Client: The target is DOPA 4,5-dioxygenase from bacteria, possibly a single domain of it, and the binder is an antibody Fv.
Target sequence: MEKDIIKITGFHAHVYFDPMSREAATRIREGLDTKFDVRLGRWHDQPVGPHPKAMYQVAFLPNQFDKVVPWLMLNREGLVILVHPETGNDVADHTDNSLWLGEKLELNIDFLRR
Starting binder, heavy-chain then light-chain variable domain: VH: EVQLQQSGPELVKPGASVKMSCKASGYTFTKYSMHWVKQKPGQGLEWIGYIKPKTGLTKYNEKFKGKATLTSDKSSSTAYMELSSLTSEDSAVYYCARQQEEEYWGQGTLVTVSA VL: DIVMTQSPATLSVTPGDRVSLSCRASQSVIYLLHWYRQKSHESPRLLIKYVSSLESGIPSRFSGSGSGSDFTLSINSVEPEDVGVYYCQNVKGVVDTFGSGTKLEIK

In silico complex, binder last:
Amino acid sequence: MEKDIIKITGFHAHVYFDPMSREAATRIREGLDTKFDVRLGRWHDQPVGPHPKAMYQVAFLPNQFDKVVPWLMLNREGLVILVHPETGNDVADHTDNSLWLGEKLELNIDFLRR
Amino acid sequence: EVQLQQSGPELVKPGASVKMSCKASGYTFTKYSMHWVKQKPGQGLEWIGYIKPKTGLTKYNEKFKGKATLTSDKSSSTAYMELSSLTSEDSAVYYCARQQEEEYWGQGTLVTVSA
Amino acid sequence: DIVMTQSPATLSVTPGDRVSLSCRASQSVIYLLHWYRQKSHESPRLLIKYVSSLESGIPSRFSGSGSGSDFTLSINSVEPEDVGVYYCQNVKGVVDTFGSGTKLEIK
């Protein structure tokens, strides 16, 4: 059954890093902030929620998707990035509906089933 | 040390406009977004929006579109908010805040709309 | 918009009490929730980010828990300096919303 993309109210991108790649994450963050209509979350230097490592969130509306995601494809500097929609189904958005740039990390999906 | 110094209190008449300022020091002004928050007396906090000083890009809470206008001046490291068509519902304290890394808030600007 | 509802509206306690403040979202905010305290005549101060991460300089008696749409701020042993209004904040989307607030006061 085809699902209607109008259900997507926004997107999150999560830029994952470790101490050795934090400067690259900083360059990506500055590029996103300067070039696009995105809302940057705070830095989280330790795992939070379903995420297995340090990251920051980037929130944006659907009209930014075709600008932000291609830019990340070319400019992520090897960092792993999760992109997912906001549909109201947190589990599906982090699993079946997700897009990974680089390797796919193992998320703590049980956190989302609460 | 980071400081956000806001302009002094304003007493204004209904229907008028008011423009308040938030002067930033102790950091690179164009590196961070500046957020604005409303608090009516004895009530909670409402997010108004932000401006990115480097690009001039703004984002507003839909409730405040047409009411609030955010601008900034890079050369003076100052963010501005203008409120238009004032009514008693606009009487509040207005804060500026830098929220992207370590969080800093201005001291607030009291706006009183009185006939 | 996601509506953030806090309870109780007012909480009167004795120093040393353990207290819990509730915040409920009308839709899941996952873990994208912060807690602030505002003392009388002061700007709000961030206490806890992302449900449970204490901000620098915040005493360890403060803690946060929850996920999805139900969140709790706890104070293990209330001190007189903890008087103020506590707000939760939804940061899930491009627009933030604050909760209705819980006023904490000393008997």
Where does the binder sit?

Consultant: Both the poses and the binding effects discussed here are computed predictions, not measurements. Residues are numbered sequentially along each chain.

In the starting model, heavy-chain CDR-H2 lies along the target's Glu30 to Arg39 stretch, with lysines facing Glu30, Asp33 and Asp37. Heavy-chain CDR-H3 reaches target Arg42 and Trp43. The light chain covers the rest: CDR-L1 meets Asp90, His94 and a pocket around Val48, His51 and Phe111; CDR-L2 meets Arg42 and His44; CDR-L3 runs past His12, Glu86, Arg39 and Leu61. This design is the first baseline.

Client: Start with CDR-H2. Categorise heavy-chain lysine 54 to arginine: predicted affinity-enhancing, affinity-reducing or affinity-neutral?

Consultant: Lys54 forms a salt bridge with target Glu30. The change is predicted affinity-neutral, so the baseline stays. Arg54 keeps the positive charge but only grazes Glu30 and Thr34. Probably this spot has little to gain from a different basic side chain.

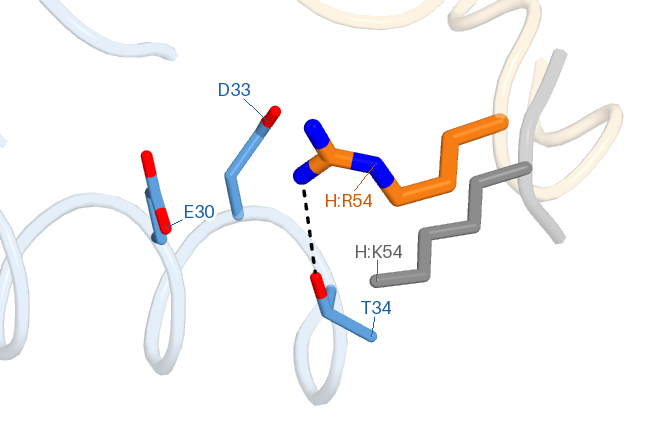
Heavy-chain lysine 54 to arginine, near target Glu30, Asp33 and Thr34; the old side chain is gray, the new one orange and the target blue. The close-ups each come from a single predicted structure, whose polar contacts are dashed; the text follows the consensus of the predictions, so the two can differ.

Client: Does heavy-chain lysine 54 to glycine, which removes that side chain altogether, make this a weaker binder of the target?

Consultant: The salt bridge with target Glu30 is again what is at stake. Not weaker, just equivalent, by prediction; the baseline is unchanged. Gly54 has no steady contact with the target. Elsewhere in the model, heavy-chain Gln100 hydrogen-bonds to target Arg29 and light-chain Lys92 pairs with Asp90. The Glu30 salt bridge seems to add little net binding.

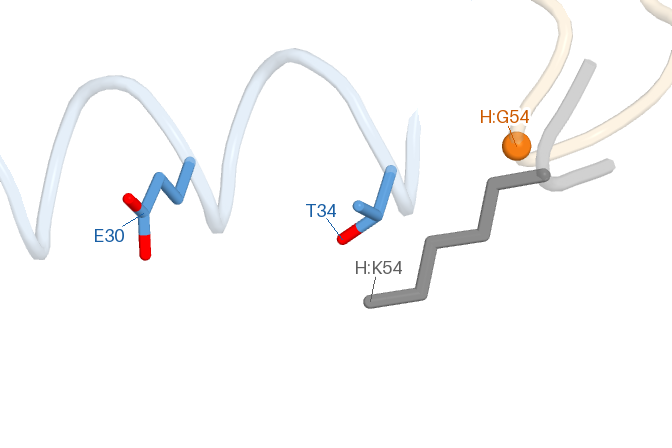
Heavy-chain lysine 54 to glycine, near target Glu30 and Thr34.

Client: Lysine 52 is also in CDR-H2. Is the heavy-chain lysine 52 to glycine variant predicted to be the better binder?

Consultant: Lys52 looks busy: its side chain forms a salt bridge with target Asp33 and hydrogen-bonds to the backbone of Asp33, Phe36 and Val38. Even so, the prediction is no, only comparable, and the baseline stands. Gly52 barely reaches Asp33, and neighbouring Leu57 loses its packing on Asp37. The contacts alone would suggest a loss, so they don't explain this result.

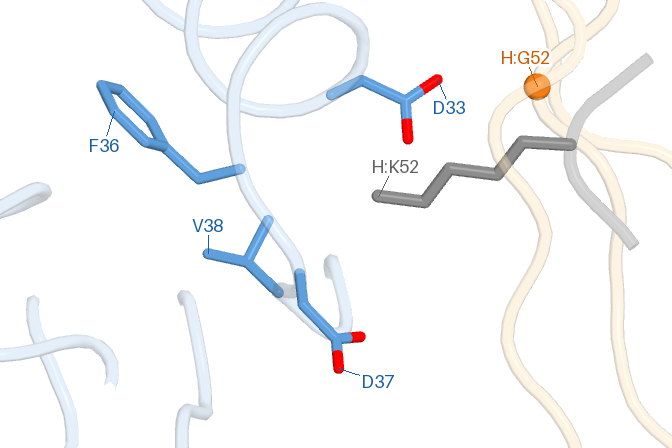
Heavy-chain lysine 52 to glycine, near target Asp33, Phe36, Asp37 and Val38.

Client: Turning to CDR-L3, does light-chain lysine 92 to alanine favour or disfavour binding?

Consultant: Lys92 hydrogen-bonds to target His12 through its own backbone, while its side chain lies against Glu86. The change is predicted to disfavour binding, so it is not kept. Ala92 retains the backbone bond but loses the Glu86 contact. Light-chain His34 and Tyr36 also lose their hydrogen bonds to target Arg42. A likely reason is that alanine is too short to interact with acidic Glu86.

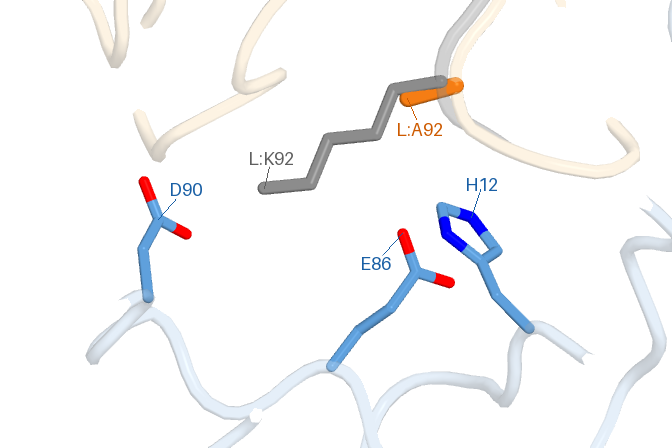
Light-chain lysine 92 to alanine, near target His12, Glu86 and Asp90.

Client: Could you check whether heavy-chain lysine 31 to arginine gives the target a stronger partner than the baseline?

Consultant: Lys31, in CDR-H1, has no steady contact with the target. The prediction is no, an equivalent partner, and the baseline stays. Arg31 does form a salt bridge with target Glu30, while the backbone hydrogen bond from heavy-chain Gln99 to Arg42 disappears. As at position 54, a charge pair with Glu30 appears to be worth little.

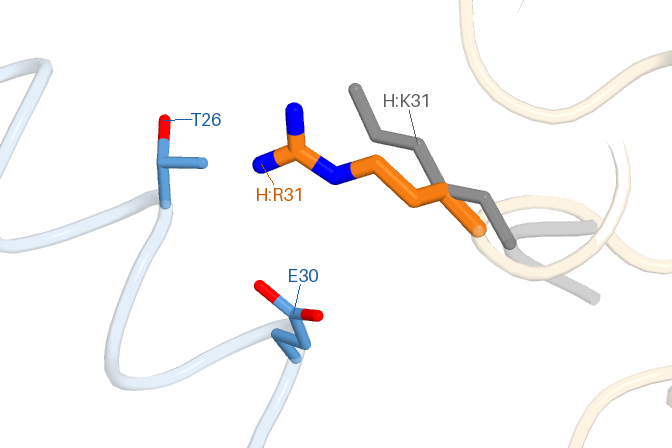
Heavy-chain lysine 31 to arginine, near target Thr26 and Glu30.

Client: Now three changes together: heavy-chain leucine 57 to tyrosine, light-chain isoleucine 30 to glutamate and light-chain tyrosine 31 to glutamate. Would they tighten or loosen the grip?

Consultant: Leu57 packs on target Asp37, and Ile30 on Asp90 and His94. Tyr31 fills the pocket formed by Val48, Gly49, Pro50, His51, Met55 and Phe111, and hydrogen-bonds to His51. The trio is predicted to loosen the grip badly, and the baseline is kept. The model can't place the new side chains reliably, so their contacts can't be read. Two acids in CDR-L1, one of them near Asp90, are plausible culprits, but the changes can't be separated.

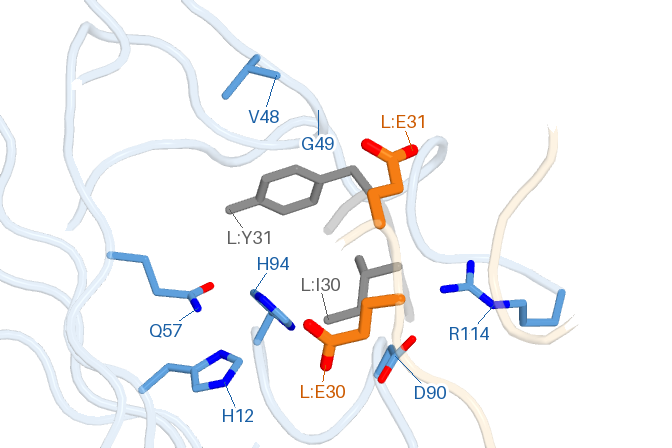
Light-chain isoleucine 30 and tyrosine 31, both to glutamate, near target His12, Val48, Gly49, Gln57, Asp90, His94 and Arg114.

Client: Take tyrosine 31 alone, then. Categorise light-chain tyrosine 31 to serine: predicted enhancing, reducing or neutral?

Consultant: The same pocket and the same hydrogen bond to target His51 are at stake. The change is predicted to be strongly affinity-reducing, and the baseline remains. The model gives no trustworthy placement for Ser31. Serine keeps a hydroxyl but has no ring, so the likely cause is the loss of bulk that fills the pocket. Here a single change accounts for the whole drop.

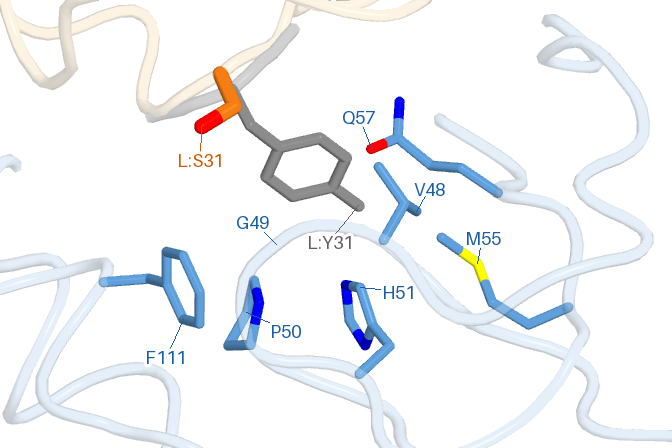
Light-chain tyrosine 31 to serine, near target Val48, Gly49, Pro50, His51, Met55, Gln57 and Phe111.

Client: Does light-chain serine 28 to aspartate, also in CDR-L1, make this a weaker binder?

Consultant: Ser28 hydrogen-bonds to target Asp90. Yes, a weaker binder is predicted, so serine stays in the baseline. Asp28 now sits close to Asp90, negative beside negative. Light-chain Ile30 gains packing on Leu112 and Lys92 gains a salt bridge with Asp90, yet neither rescues the variant. Charge repulsion is the probable reason.

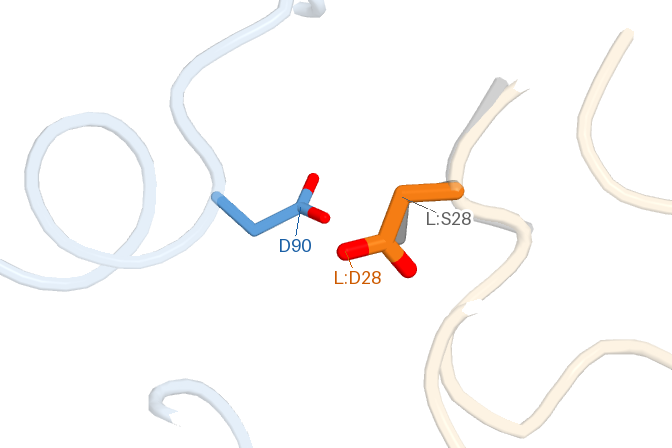
Light-chain serine 28 to aspartate, near target Asp90.

Client: Is this triple variant predicted to be the better binder: heavy-chain leucine 57 to lysine, heavy-chain lysine 59 to tyrosine and light-chain tyrosine 31 to valine?

Consultant: Leu57 packs on target Asp37, Lys59 forms a salt bridge with Asp37, and Tyr31 fills its pocket. No, it is predicted worse, and none of the three is carried forward. Lys57 and Tyr59 touch the target only fleetingly. Val31 still packs on Val48, Gly49 and Phe111, but loses Pro50, Met55 and both contacts with His51. The smaller side chain at 31 may contribute, though the blame can't be divided.

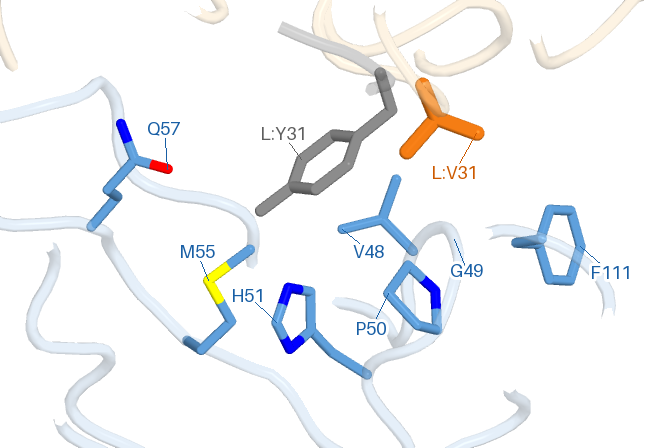
Light-chain tyrosine 31 to valine, near target Val48, Gly49, Pro50, His51, Met55, Gln57 and Phe111.

Client: Another three: heavy-chain serine 33 to alanine, heavy-chain leucine 57 to isoleucine and light-chain serine 28 to leucine. Do they favour or disfavour binding?

Consultant: Ser33, in CDR-H1, has no steady contact; Leu57 packs on target Asp37; Ser28 hydrogen-bonds to Asp90. Together the changes are predicted to disfavour binding strongly, and the baseline holds. Ala33 still touches nothing, Ile57 only brushes Phe36 and Asp37, and Leu28 makes slight contact with Asp90. Leucine can't replace the side-chain hydrogen bond of serine, which may be part of the loss, but no single change can be held responsible.

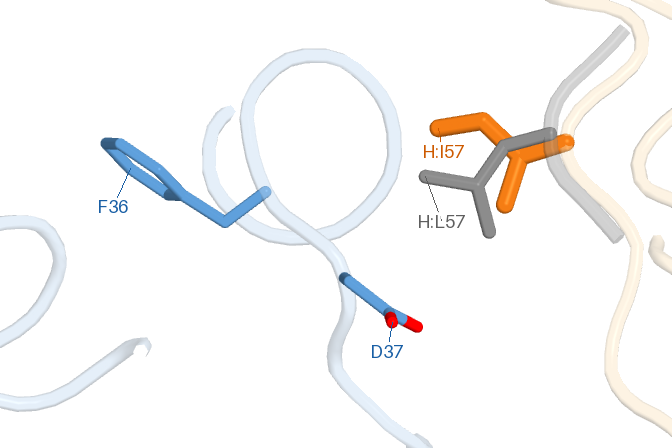
Heavy-chain leucine 57 to isoleucine, near target Phe36 and Asp37.

Client: Does a set of heavy-chain leucine 57 to lysine, light-chain leucine 32 to methionine and light-chain valine 94 to isoleucine give the target a stronger partner?

Consultant: Leu57 packs on target Asp37, Leu32 on Gln57, and Val94 on Arg39, Ala59, Phe60 and Leu61. No, a weaker partner is predicted, and the baseline is unchanged. Lys57 makes only loose contacts, Met32 still packs on Gln57, and Ile94 keeps Ala59 and Leu61 but no longer packs on Phe60. The contacts don't show which change matters most.

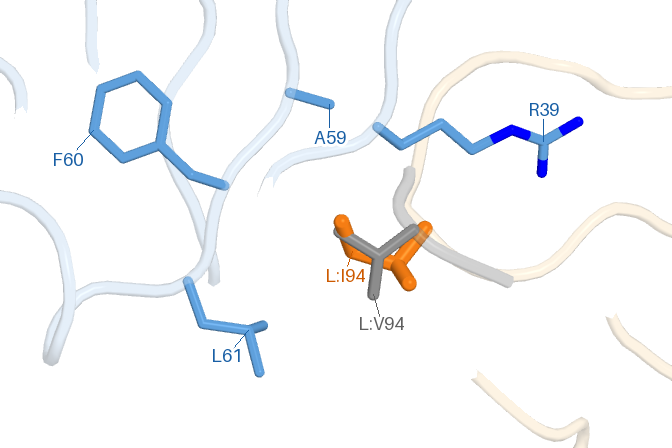
Light-chain valine 94 to isoleucine, near target Arg39, Ala59, Phe60 and Leu61.

Client: Next door in CDR-L3, would light-chain valine 95 to tyrosine tighten or loosen the grip?

Consultant: Val95 has no steady contact with the target. The change is predicted to tighten the grip, and tyrosine 95 joins the baseline. Tyr95 packs on target Leu61, and heavy-chain Glu101 now forms a salt bridge with Arg29. Some hydrogen bonds are lost, including one from heavy-chain Lys52 to the backbone of Phe36. The larger aromatic side chain probably helps by covering greasy Leu61.

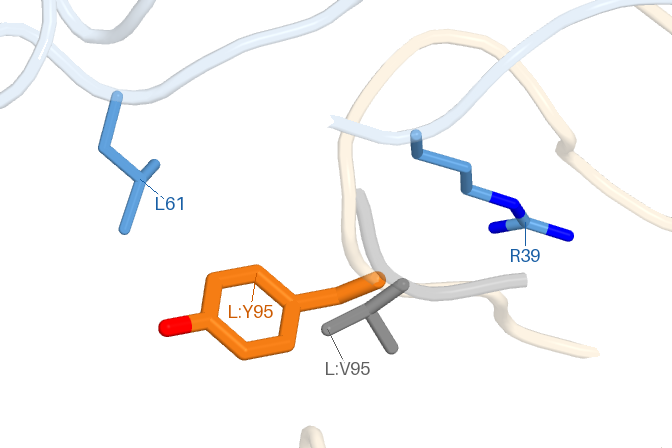
Light-chain valine 95 to tyrosine, near target Arg39 and Leu61.

Client: On that new baseline, categorise light-chain serine 53 to glutamate: predicted enhancing, reducing or neutral?

Consultant: Ser53, in CDR-L2, has no steady contact in this baseline. The change is predicted affinity-enhancing and is carried forward. Glu53 itself only skims target His44 and Val48. Elsewhere, heavy-chain Lys52 regains its bond to the Phe36 backbone, and light-chain Lys92 exchanges its Glu86 contact for a salt bridge with Asp90. The direct contacts are too slight to explain the gain.

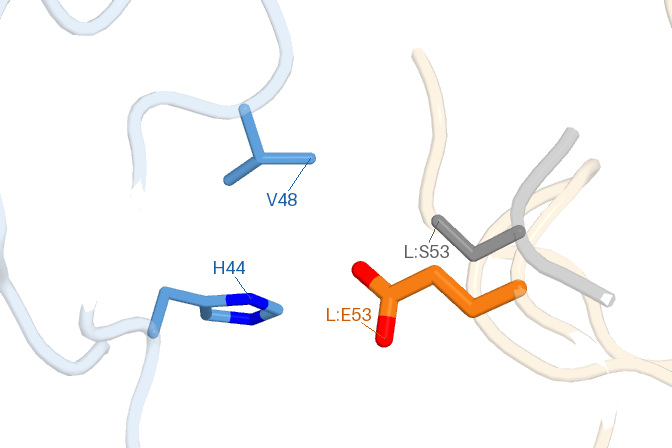
Light-chain serine 53 to glutamate, near target His44 and Val48.

Client: Does combining light-chain leucine 32 to asparagine, valine 51 to alanine and lysine 92 to histidine make this a weaker binder?

Consultant: Leu32 packs on target Gln57, and Val51, in CDR-L2, touches nothing. Lys92 bonds to His12 through its backbone and pairs with Asp90. Not weaker; stronger, by prediction, and all three changes enter the baseline. Asn32 hydrogen-bonds to Gln57. His92 packs on His12 and Glu86, hydrogen-bonds to Glu86, and uses its backbone to bond with His12 and Gln57. Ala51 still makes no contact. Polar side chains facing polar Gln57 and Glu86 may explain the gain, but the credit can't be split.

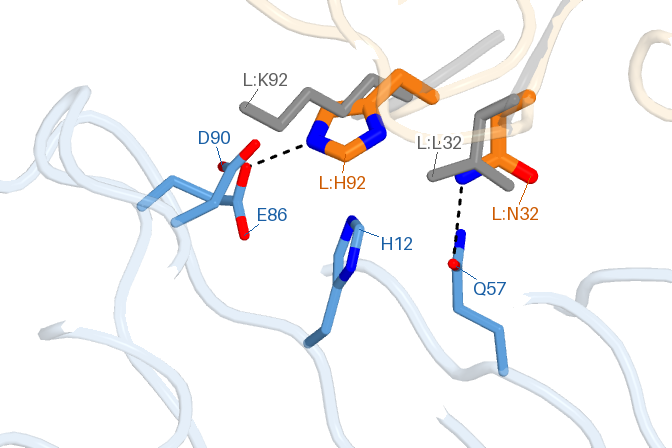
Light-chain leucine 32 to asparagine and lysine 92 to histidine, near target His12, Gln57, Glu86 and Asp90.

Client: Is a variant with heavy-chain tyrosine 50 to methionine, leucine 57 to phenylalanine and glutamate 103 to tyrosine predicted to be the better binder?

Consultant: Tyr50 packs on target Arg39, Leu57 packs on Asp37, and Glu103, in CDR-H3, has no steady contact in this baseline. No, it is predicted worse, and the baseline is kept. Met50 loses Arg39, Phe57 still packs on Asp37, and Tyr103 touches nothing. Heavy-chain Glu101 also exchanges its Arg29 salt bridge for one with Arg42. Losing the aromatic ring beside Arg39 could matter, but the changes come as a set.

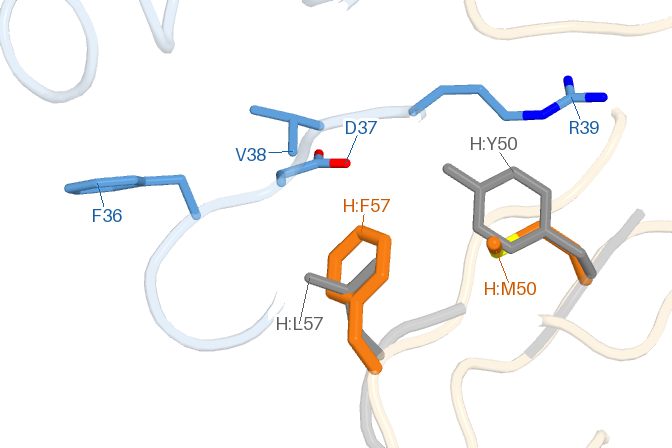
Heavy-chain tyrosine 50 to methionine and leucine 57 to phenylalanine, near target Phe36, Asp37, Val38 and Arg39.

Client: Back to the CDR-L1 pocket. Does light-chain tyrosine 31 to tryptophan favour or disfavour binding?

Consultant: Tyr31 packs on target Val48, Gly49, Pro50, His51 and Phe111, and hydrogen-bonds to His51. The change is predicted to disfavour binding, so tyrosine stays. Trp31 still packs on most of the pocket and adds Met55, but the hydrogen bond to His51 is gone. Tryptophan is bulkier and lacks tyrosine's hydroxyl, and either difference could be the cause.

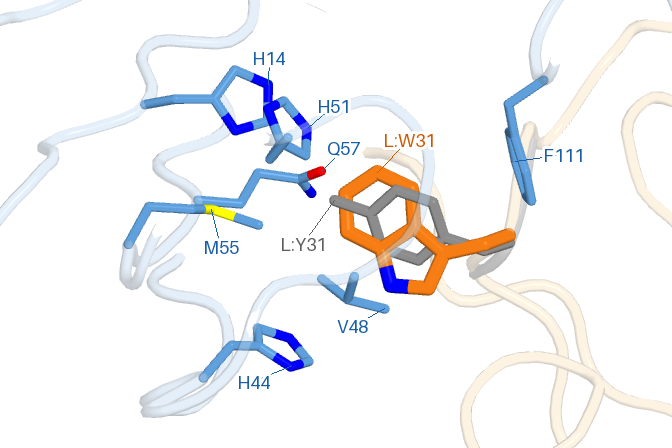
Light-chain tyrosine 31 to tryptophan, near target His14, His44, Val48, His51, Met55, Gln57 and Phe111.

Client: Does heavy-chain glutamine 99 to threonine, in CDR-H3, give the target a stronger partner than the baseline?

Consultant: Gln99 makes only marginal contact with target Arg39. No, an equivalent partner is predicted, and the baseline stays as it is. Thr99 has no steady contact. With so little there to lose, a neutral result is unsurprising.

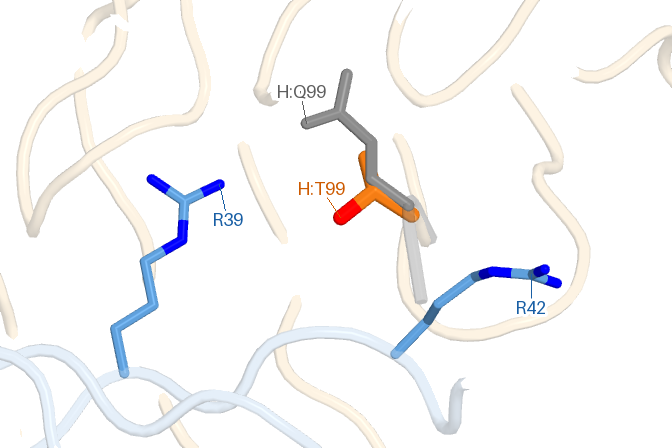
Heavy-chain glutamine 99 to threonine, near target Arg39 and Arg42.

Client: Would light-chain tyrosine 50 to lysine, in CDR-L2, tighten or loosen the grip?

Consultant: Tyr50 packs on target Arg42 and His44, and its side chain hydrogen-bonds to the Arg42 backbone. The change is predicted to loosen the grip, and the baseline keeps tyrosine. Lys50 still packs on His44 but loses Arg42, as does heavy-chain Glu101 in its packing. A positive side chain is probably a poor neighbour for a positive arginine.

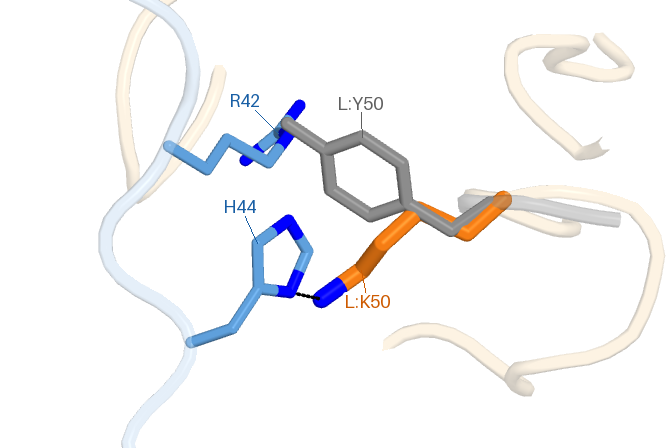
Light-chain tyrosine 50 to lysine, near target Arg42 and His44.

Client: Which design stands as the best overall?

Consultant: The current baseline, which has five light-chain changes: leucine 32 to asparagine, valine 51 to alanine, serine 53 to glutamate, lysine 92 to histidine and valine 95 to tyrosine. It is predicted to bind far better than the starting design, and its modelled interface is confident.
Best design, heavy-chain then light-chain variable domain: VH: EVQLQQSGPELVKPGASVKMSCKASGYTFTKYSMHWVKQKPGQGLEWIGYIKPKTGLTKYNEKFKGKATLTSDKSSSTAYMELSSLTSEDSAVYYCARQQEEEYWGQGTLVTVSA VL: DIVMTQSPATLSVTPGDRVSLSCRASQSVIYNLHWYRQKSHESPRLLIKYASELESGIPSRFSGSGSGSDFTLSINSVEPEDVGVYYCQNVHGVYDTFGSGTKLEIK

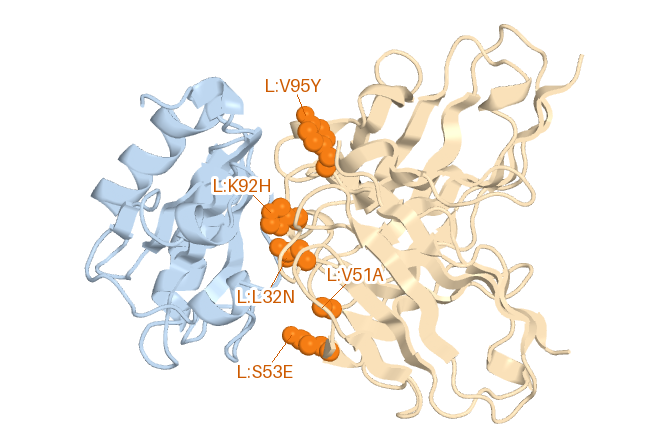
The whole complex, with the target pale blue, the binder pale orange and the side chains that differ from the start shown as orange spheres.

Client: So what does this target want from a binder?

Consultant: The predictions favor a light chain that carries most of the interface. The clearest need is tyrosine at light-chain 31, to fill the pocket around target Val48, His51 and Phe111. Serine and tryptophan each lose there on their own, and valine and glutamate appear only in losing sets.

Light-chain 28, facing Asp90, favors a small polar, uncharged side chain; aspartate is predicted to hurt, and leucine appears only in a set that does badly. Light-chain 50 favors tyrosine over lysine beside Arg42. Light-chain 95 favors an aromatic side chain against Leu61, and light-chain 53 favors glutamate over serine, for reasons the contacts leave unclear.

At light-chain 92, a side chain that can reach Glu86 seems useful: alanine loses by itself. Histidine there and asparagine at 32 look promising, but their gain is shared with alanine 51.

The heavy chain is more forgiving where single changes test it. Positions 31, 52, 54 and 99 all accept a substitution with no predicted cost, so adding or keeping a salt bridge at the Glu30 edge is a low priority. Position 57 is less certain: every set that replaces its leucine loses, but none isolates it. Tyrosine 50 is likewise best left alone until tested singly.

What to avoid, on these predictions, is negative charge next to Asp90, positive charge against Arg42, and anything that leaves the light-chain 31 pocket poorly filled.